Shaping a nanobody against a DUF4154 protein

The target is a DUF4154 domain-containing protein from Thioflexithrix psekupsensis, possibly just one domain of it. Its sequence is: MLVGGLHSGSALANTSVADEYQVKAVFLYNFANFVKWPEKAFSDDDSFYICVYGKDPFKKNLDIAVQGEKVQGRHILIKRSNLLAELLNCQVLFVSDSEASDLKNILKDIGNRPILTVSDIVDFAQAGGIIEFYLQSSNVRLMVNLAAARQVDLVISANLLRVSKIVKE

The binder is a nanobody of 119 residues, which starts as: QVQLVESGGGLVQPGGSLRLSCAASGFTVSDLDMYWVRQAPGKGPEWLSHMNSLKGSAKYTDSVKGRFTISRDNAKNTLYLQMNSLKPDDTAVYYCVALNLWEGGRYYWGQGTQVTVSS

Predicted structure:
């Protein structure tokens, strides 16, 4: 463990611990650059949607993380909704913990659409979601369901997989 | 080991300019997401600017957009914050912060440098 200014040198009140959703927002931006979608995932040539389903834990962190960014010439746009039907054209879909009790139905309704599903719901990846955030010793880690990604024609880069745990089988 | 050392703070009159430096060691400054954060007395931290590691693109909050510029010099392994049109409300301790996303989202903080904007 590196000993740095976070614990001993920080003069910041209430900020000695990393902002979990600021980190997760940066991850969502990076996923856009480390995953390849099939062409059928896009309804137009101009937009790449990163979406939040349910109660939004990111707030401004996600907007700042993607501010002015493009991926493969497409503008990154954020959509937020409590209605899943409004988010079925997204490339990245974060399923908020507020929706945990309905997870099986959510995944069923998404079906075989080429959407990178992401969540910090416990056992999200085991349940058929593609990328799960989990905490290990206060660090944000990734669990990837590679079979689920393949079923919807998403290709996850080797660099992303190298830093992730993979759901068995 | 990761270290960040800020410098360039001081007393400046309203409307003036300062350039803050953050000397990084233990990592290459272009490999991590880099931030400038300030904290005024009695207030919470304000995350002002972000330079992402992936593309090196710069992002700003509304309060400093157009007045502050984040940049880096990879040869000197140093991050900068050029601050123009300074206001008394910019008075704070300014911190350089690095995020190592791929080691679990760990932040590394410098010790801070004081900026005081006053007549």
């Amino acid at each position: 463990m590196l000993v740095g200014g976070l614990h001993s040198g920080s003069a910041l009140a209430n900020t000695s611990v990393a902002d979990e959703y600021q980190v997760k927002a940066v991850f969502l931006y990076n996923f856009a650059n480390f995953v390849k979608w099939p062409e059928k995932a896009f309804s137009d040539d101009d937009s790449f949607y990163i979406c939040v389903y349910g109660k939004d834990p990111f707030k401004k962190n996600l907007d700042i993380a993607v501010q002015g960014e493009k991926v493969q010439g497409r503008h990154i746009l954020i959509k937020r909704s409590n209605l899943l039907a409004e988010l079925l054209n997204c490339q990245v879909l974060f399923v908020s913990d507020s929706e945990a009790s309905d997870l099986k139905n959510i995944l069923k309704d998404i079906g075989n659409r080429p959407i990178l599903t992401v969540s910090d719901i416990v056992d999200f990846a085991q349940a058929g979601g593609i990328i799960e955030f989990y905490l290990q010793s206060s660090n944000v880690r990734l669990m990837v369901n590679l079979a689920a990604a393949r079923q919807v024609d998403l290709v996850i880069s080797a660099n992303l997989l190298r830093v992730s745990k993979i759901v068995k089988e | 080991q990761v270290q960040l050392v800020e410098s360039g703070g001081g007393l400046v009159q309203p409307g003036g300019s300062l350039r803050l430096s953050c000397a990084a060691s233990g990592f290459t400054v272009s490999d991590l997401d880099m931030y400038w954060v300030r904290q005024a007395p009695g207030k919470g931290p304000e995350w002002l600017s972000h330079m992402n590691s992936l593309k090196g693109s710069a992002k700003y909050t509304d309060s400093v957009k157009g007045r502050f510029t984040i940049s880096r010099d990879n040869a000197k392994n140093t991050l900068y914050l050029q601050m123009n049109s300074l206001k008394p409300d910019d008075t704070a301790v300014y911190y350089c912060v690095a995020l190592n996303l791929w080691e679990g989202g760990r932040y590394y903080w410098g010790q801070g440098t004081q900026v005081t904007v006053s007549s």

The site on the target includes a helical face running from Asp19 to Phe34, a stretch from Ile64 to Lys70, and residues around Val140 and Val163. Both chains are numbered sequentially, without any antibody numbering scheme. Every structure and outcome here is a model's prediction, plausible but untested by experiment.

Is predicted binding stronger or weaker with Asn52Lys + Leu101Tyr? Weaker. In the binder's CDR2, Asn52 hydrogen-bonds to the target's Glu69, whereas lysine lies against Tyr29 and Glu69 and bonds to the Ala65 backbone. In CDR3, tyrosine keeps Leu101's contacts with the target's Val26, Phe27 and Asn30, adding a hydrogen bond to Asn30. The pose shifts, however, and binder Trp47 and Leu54 lose contacts. The larger side chains may fit poorly, though neither can be blamed alone.

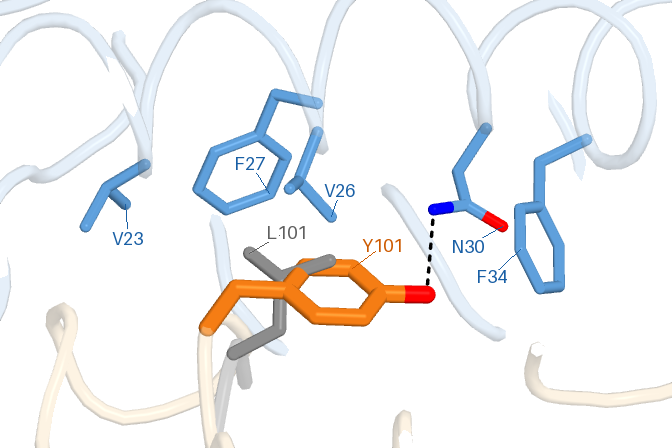
Leu101Tyr beside target Val26, Phe27 and Asn30, with the old side chain gray, the new one orange and target residues blue. These views use one predicted model apiece and draw its polar contacts as dashes; the text counts only contacts that most of the models share.

Does Asn52Asp + Tyr107Ile enhance predicted affinity over the best design so far? Yes, and both swaps carry forward. Isoleucine in CDR3 gives up tyrosine's hydrogen bond to the target's Gln22, keeps Val23 and adds Asp19. Asp52 replaces a hydrogen bond with a negative charge near the target's Glu69, normally a liability. Meanwhile, binder Lys55 gains a salt bridge to Glu69, Lys59 bonds to the Ala65 backbone, and Leu99 meets Val26. These gains may outweigh the repulsion.

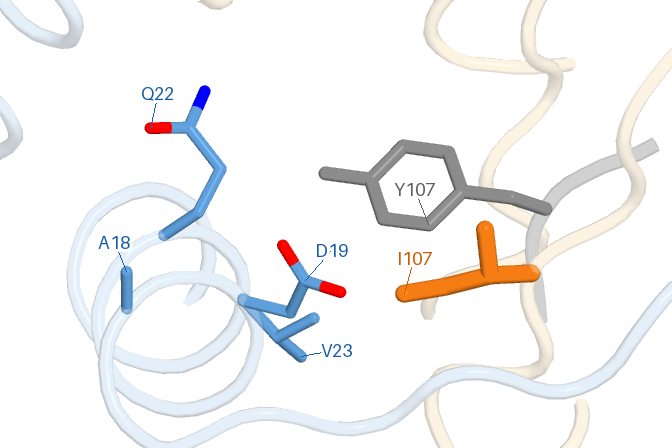
Tyr107Ile near target Asp19, Gln22 and Val23.

Would a Trp102Phe variant be expected to bind better or worse? Worse. This CDR3 tryptophan spans the target's Phe27, Asn30, Phe34 and Val163, while phenylalanine reaches only Phe34 and Val163. The smaller ring probably leaves part of this largely hydrophobic patch uncovered.

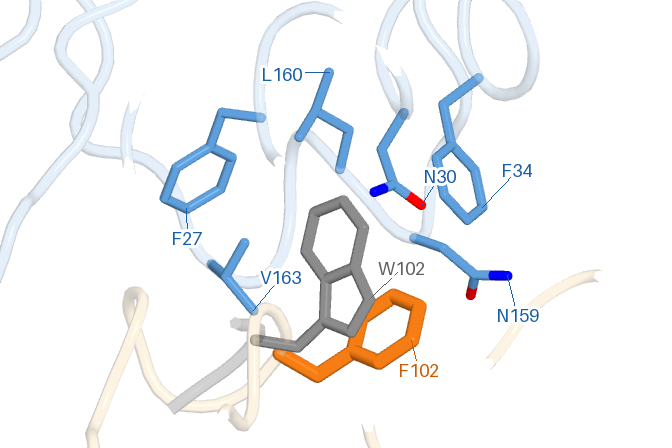
Trp102Phe among target Phe27, Asn30, Phe34 and Val163.

Might Ile107Phe + Tyr108Lys make this a weaker binder? It is predicted to be stronger, in fact, and becomes the best design so far. Phenylalanine touches the same target residues as isoleucine, Asp19 and Val23. Next door in CDR3, lysine loses tyrosine's contact with the target's Ala11 and finds no lasting partner. Binder Arg106 settles against Asn139, while Tyr35, Trp47 and Leu99 each lose a contact. These changes do not clearly explain the gain or show which swap provides it.

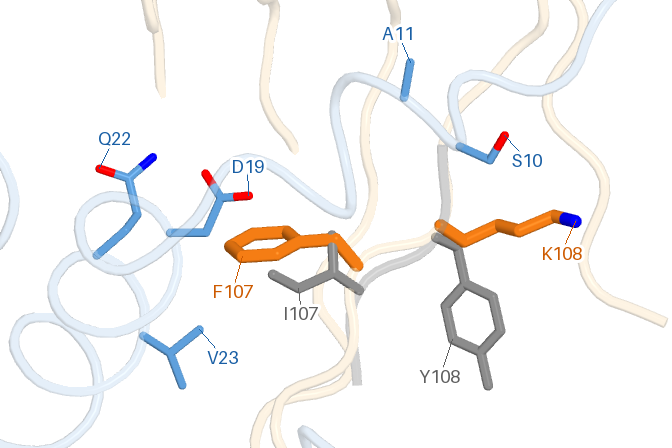
Ile107Phe + Tyr108Lys with target Ala11, Asp19 and Val23.

Should Leu54Ile be considered a downgrade? Yes, in the model. The CDR2 leucine rests on the target's Tyr29, Asn33 and Phe34, and isoleucine trades Phe34 for Asn30. Branching closer to the backbone, it seems to exchange a good hydrophobic partner for a polar one.

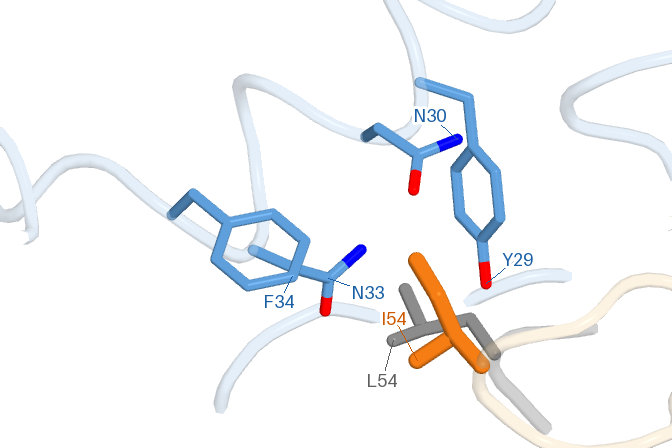
Leu54Ile against target Tyr29, Asn30, Asn33 and Phe34.

Is the binder predicted to bind better with Lys55His + Phe107Tyr? No, far worse. In CDR2, Lys55 makes a salt bridge with the target's Glu69 and a hydrogen bond to the Lys70 backbone. Histidine, shorter and mostly uncharged, replaces these with a hydrogen bond to Tyr29. Tyr107 keeps the ring's contacts and regains its bond to Gln22, while binder Leu99 slips from Val26 to Val23. The lost salt bridge is a likely cause, but the swaps are not tested separately.

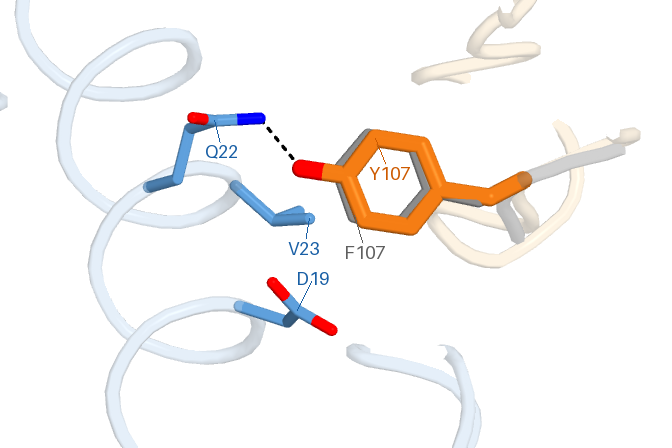
Phe107Tyr near target Asp19, Gln22 and Val23.

Which word suits the computed binding of Leu101Arg, stronger or weaker? Weaker, by a wide margin. Leucine sits on the target's Val26, Phe27 and Asn30, and with arginine the model cannot place the binder reliably. A long, charged side chain is probably hard to accommodate on this mostly nonpolar surface.

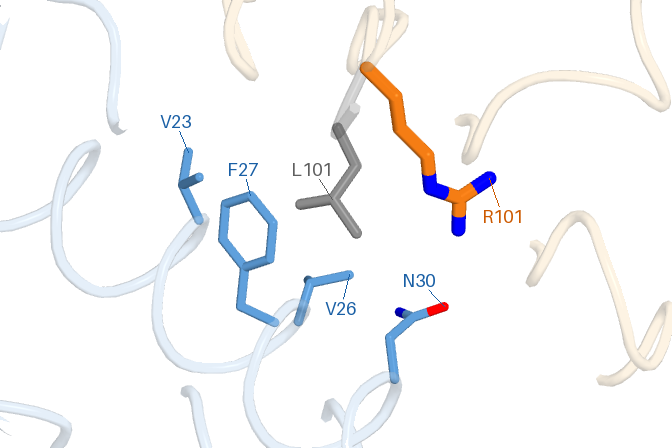
Leu101Arg laid onto the earlier design's pose, with target Val26, Phe27 and Asn30.

Does Leu99Met show enhanced affinity in the model? Yes, and it is kept. Both side chains at this CDR3 position touch the target's Val26, and binder Phe107 loses its contact with Asp19. No new contact explains the gain, though flexible, unbranched methionine may fit more comfortably against the helix.

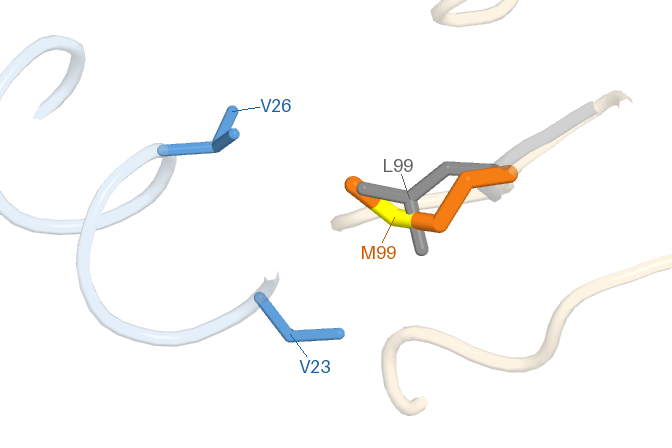
Leu99Met beside target Val23 and Val26.

Would Leu101Arg + Trp102Phe be expected to improve binding or reduce it? Binding drops sharply. The original pair covers the target's Val26, Phe27, Asn30, Phe34 and Val163, and the variant has no dependable pose. Each swap is already unfavorable alone, and the smaller ring evidently does not rescue the arginine.

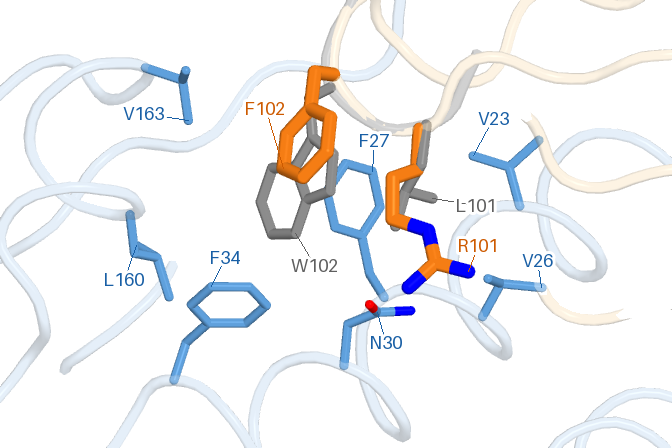
Leu101Arg + Trp102Phe laid onto the earlier design's pose, with target Val26, Phe27, Phe34 and Val163.

Could Lys55Thr + Leu101Trp weaken predicted binding? Yes, greatly. The binding arrangement becomes too uncertain to read new contacts from it. Threonine cannot reproduce Lys55's salt bridge to the target's Glu69, and tryptophan may be too bulky for leucine's place by Val26 and Phe27. Either or both could be responsible.

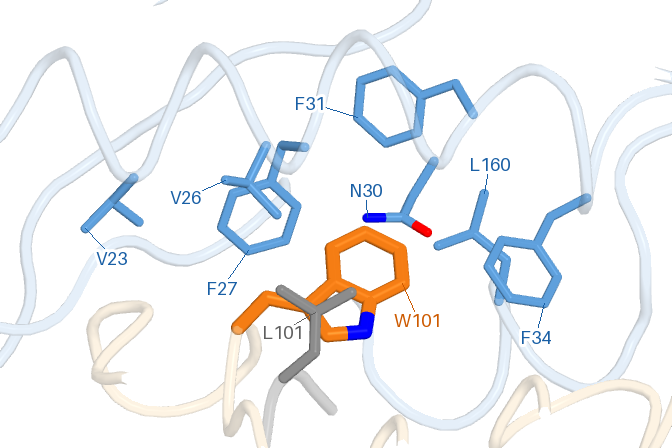
Leu101Trp with target Val26, Phe27 and Asn30.

Does the model treat Met99Ile as a downgrade from the best design so far? Yes, a large one. Isoleucine touches the target's Val23 instead of Val26. Binder His50 now meets Val26 and Phe107 regains Asp19, but Leu101 loses Asn30. A branch next to the backbone may disturb how CDR3 sits on the helix.

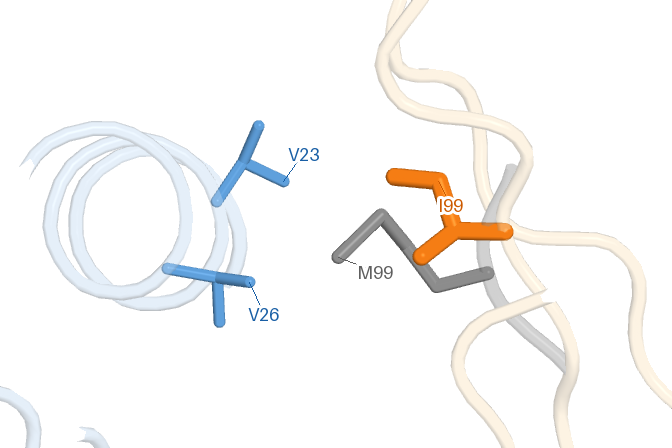
Met99Ile beside target Val23 and Val26.

Does Glu103Tyr give better predicted binding? No, about the same, so the glutamate stays. Either side chain at this CDR3 position only grazes the target's Asn139 and Arg141, which may be why so different a residue matters little. A new salt bridge between binder Asp62 and target Lys60 brings no evident net benefit.

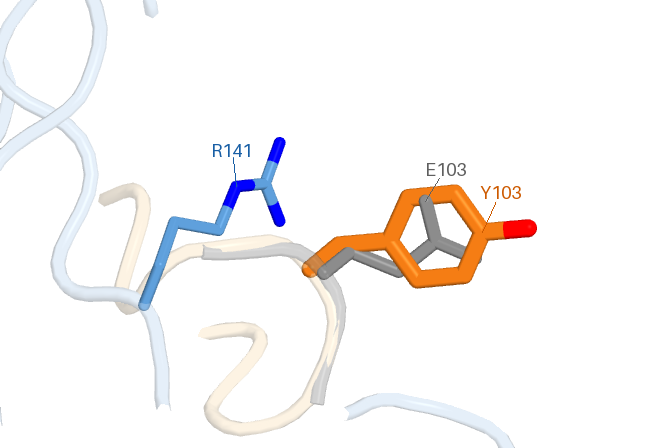
Glu103Tyr near target Arg141.

Is modelled binding stronger or weaker with Tyr35His + Ala58Val? Much weaker. Tyr35 in CDR1 brushes the target's Gln22 and Val26, and histidine brushes only Gln22. In CDR2, alanine and valine alike hardly reach Gln67. Binder His50 and Phe107 even gain contacts, so the interface does not explain the drop. One or both original residues may help hold the binder's loops in shape.

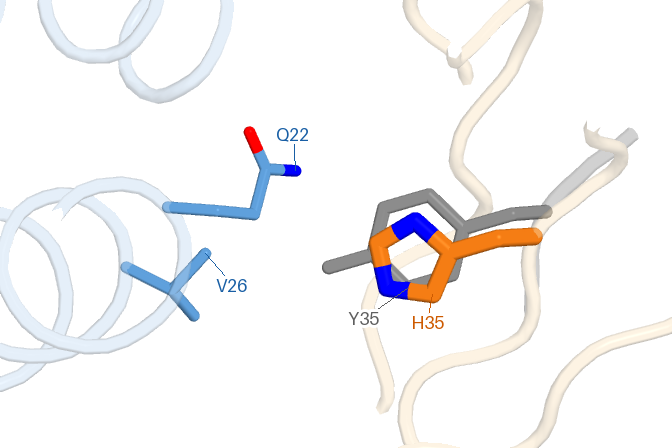
Tyr35His near target Gln22 and Val26.

Is expected affinity enhanced by Asp33Glu + Met99Val? No, it is greatly diminished. The longer glutamate in CDR1 presses on the target's Val26, which aspartate only skims, while valine loses methionine's hold there. Binder Leu101 loses Asn30, and Gly104 trades its backbone bond with Val140 for a bond to Asn139. The resemblance to Met99Ile suggests that early branching is again a problem, although a charge against Val26 could also hurt.

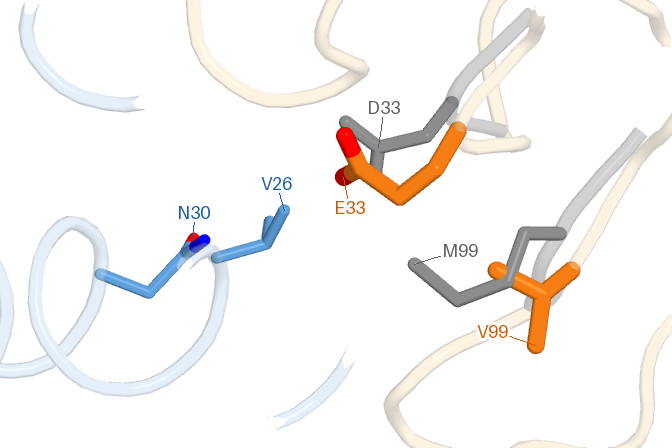
Asp33Glu + Met99Val with target Val26 and Asn30.

Should we expect Lys59Thr + Gly105Ala to bind better or worse? Far worse. Lys59 in CDR2 lies along the target's Ile64, Ala65, Gln67 and Glu69, bonding to the Ala65 backbone and forming a salt bridge with Glu69. Gly105 in CDR3 scarcely meets Val23. The variant yields no trustworthy pose. Threonine lacks lysine's reach and charge, a plausible cause, but alanine might also strain the loop.

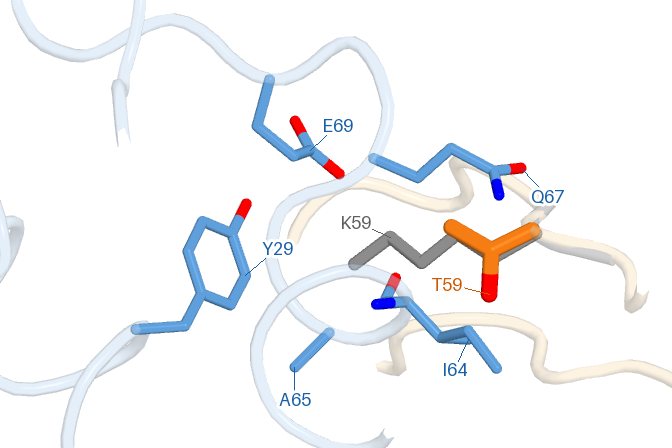
Lys59Thr laid onto the earlier design's pose, with target Ile64, Ala65, Gln67 and Glu69.

The best design overall carries Asn52Asp + Leu99Met + Tyr107Phe + Tyr108Lys. It has a confidently modelled interface and is predicted to bind far better than the start. Its sequence is: QVQLVESGGGLVQPGGSLRLSCAASGFTVSDLDMYWVRQAPGKGPEWLSHMDSLKGSAKYTDSVKGRFTISRDNAKNTLYLQMNSLKPDDTAVYYCVAMNLWEGGRFKWGQGTQVTVSS

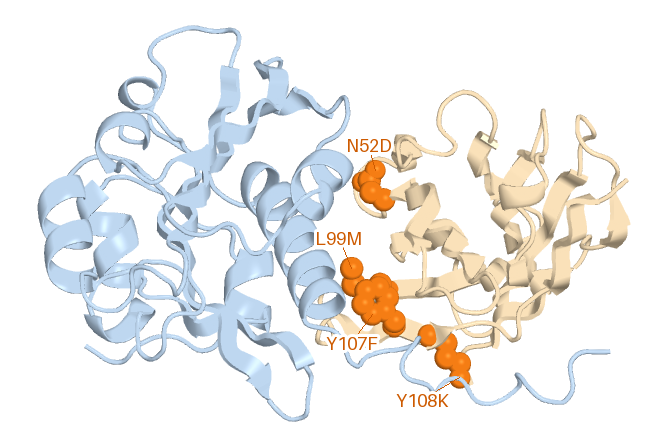
The final complex, with the target pale blue, the binder pale orange and side chains that differ from the start as orange spheres.

Against this target, the predictions favor well-fitted hydrophobic side chains along the helix: methionine at binder position 99 for Val26, leucine at 101 for Val26 and Phe27, tryptophan at 102 for Phe27, Phe34 and Val163, and leucine at 54 for Tyr29 and Phe34. The best design also sets Phe107 on the target's Val23 and pairs Gly104's backbone with Val140. Around the target's Glu69, long, positive side chains at binder positions 55 and 59 appear favored, though that evidence comes from paired swaps, as does the support for Asp52, Phe107 and Lys108.

The predictions argue against arginine and probably large rings at binder position 101, a smaller ring at 102, early branching at 54 or 99, and changing Tyr35 and Ala58 together. Position 103 looks tolerant. Throughout, preserving the hydrophobic fit and the lysine salt bridges appears more valuable than adding a hydrogen bond.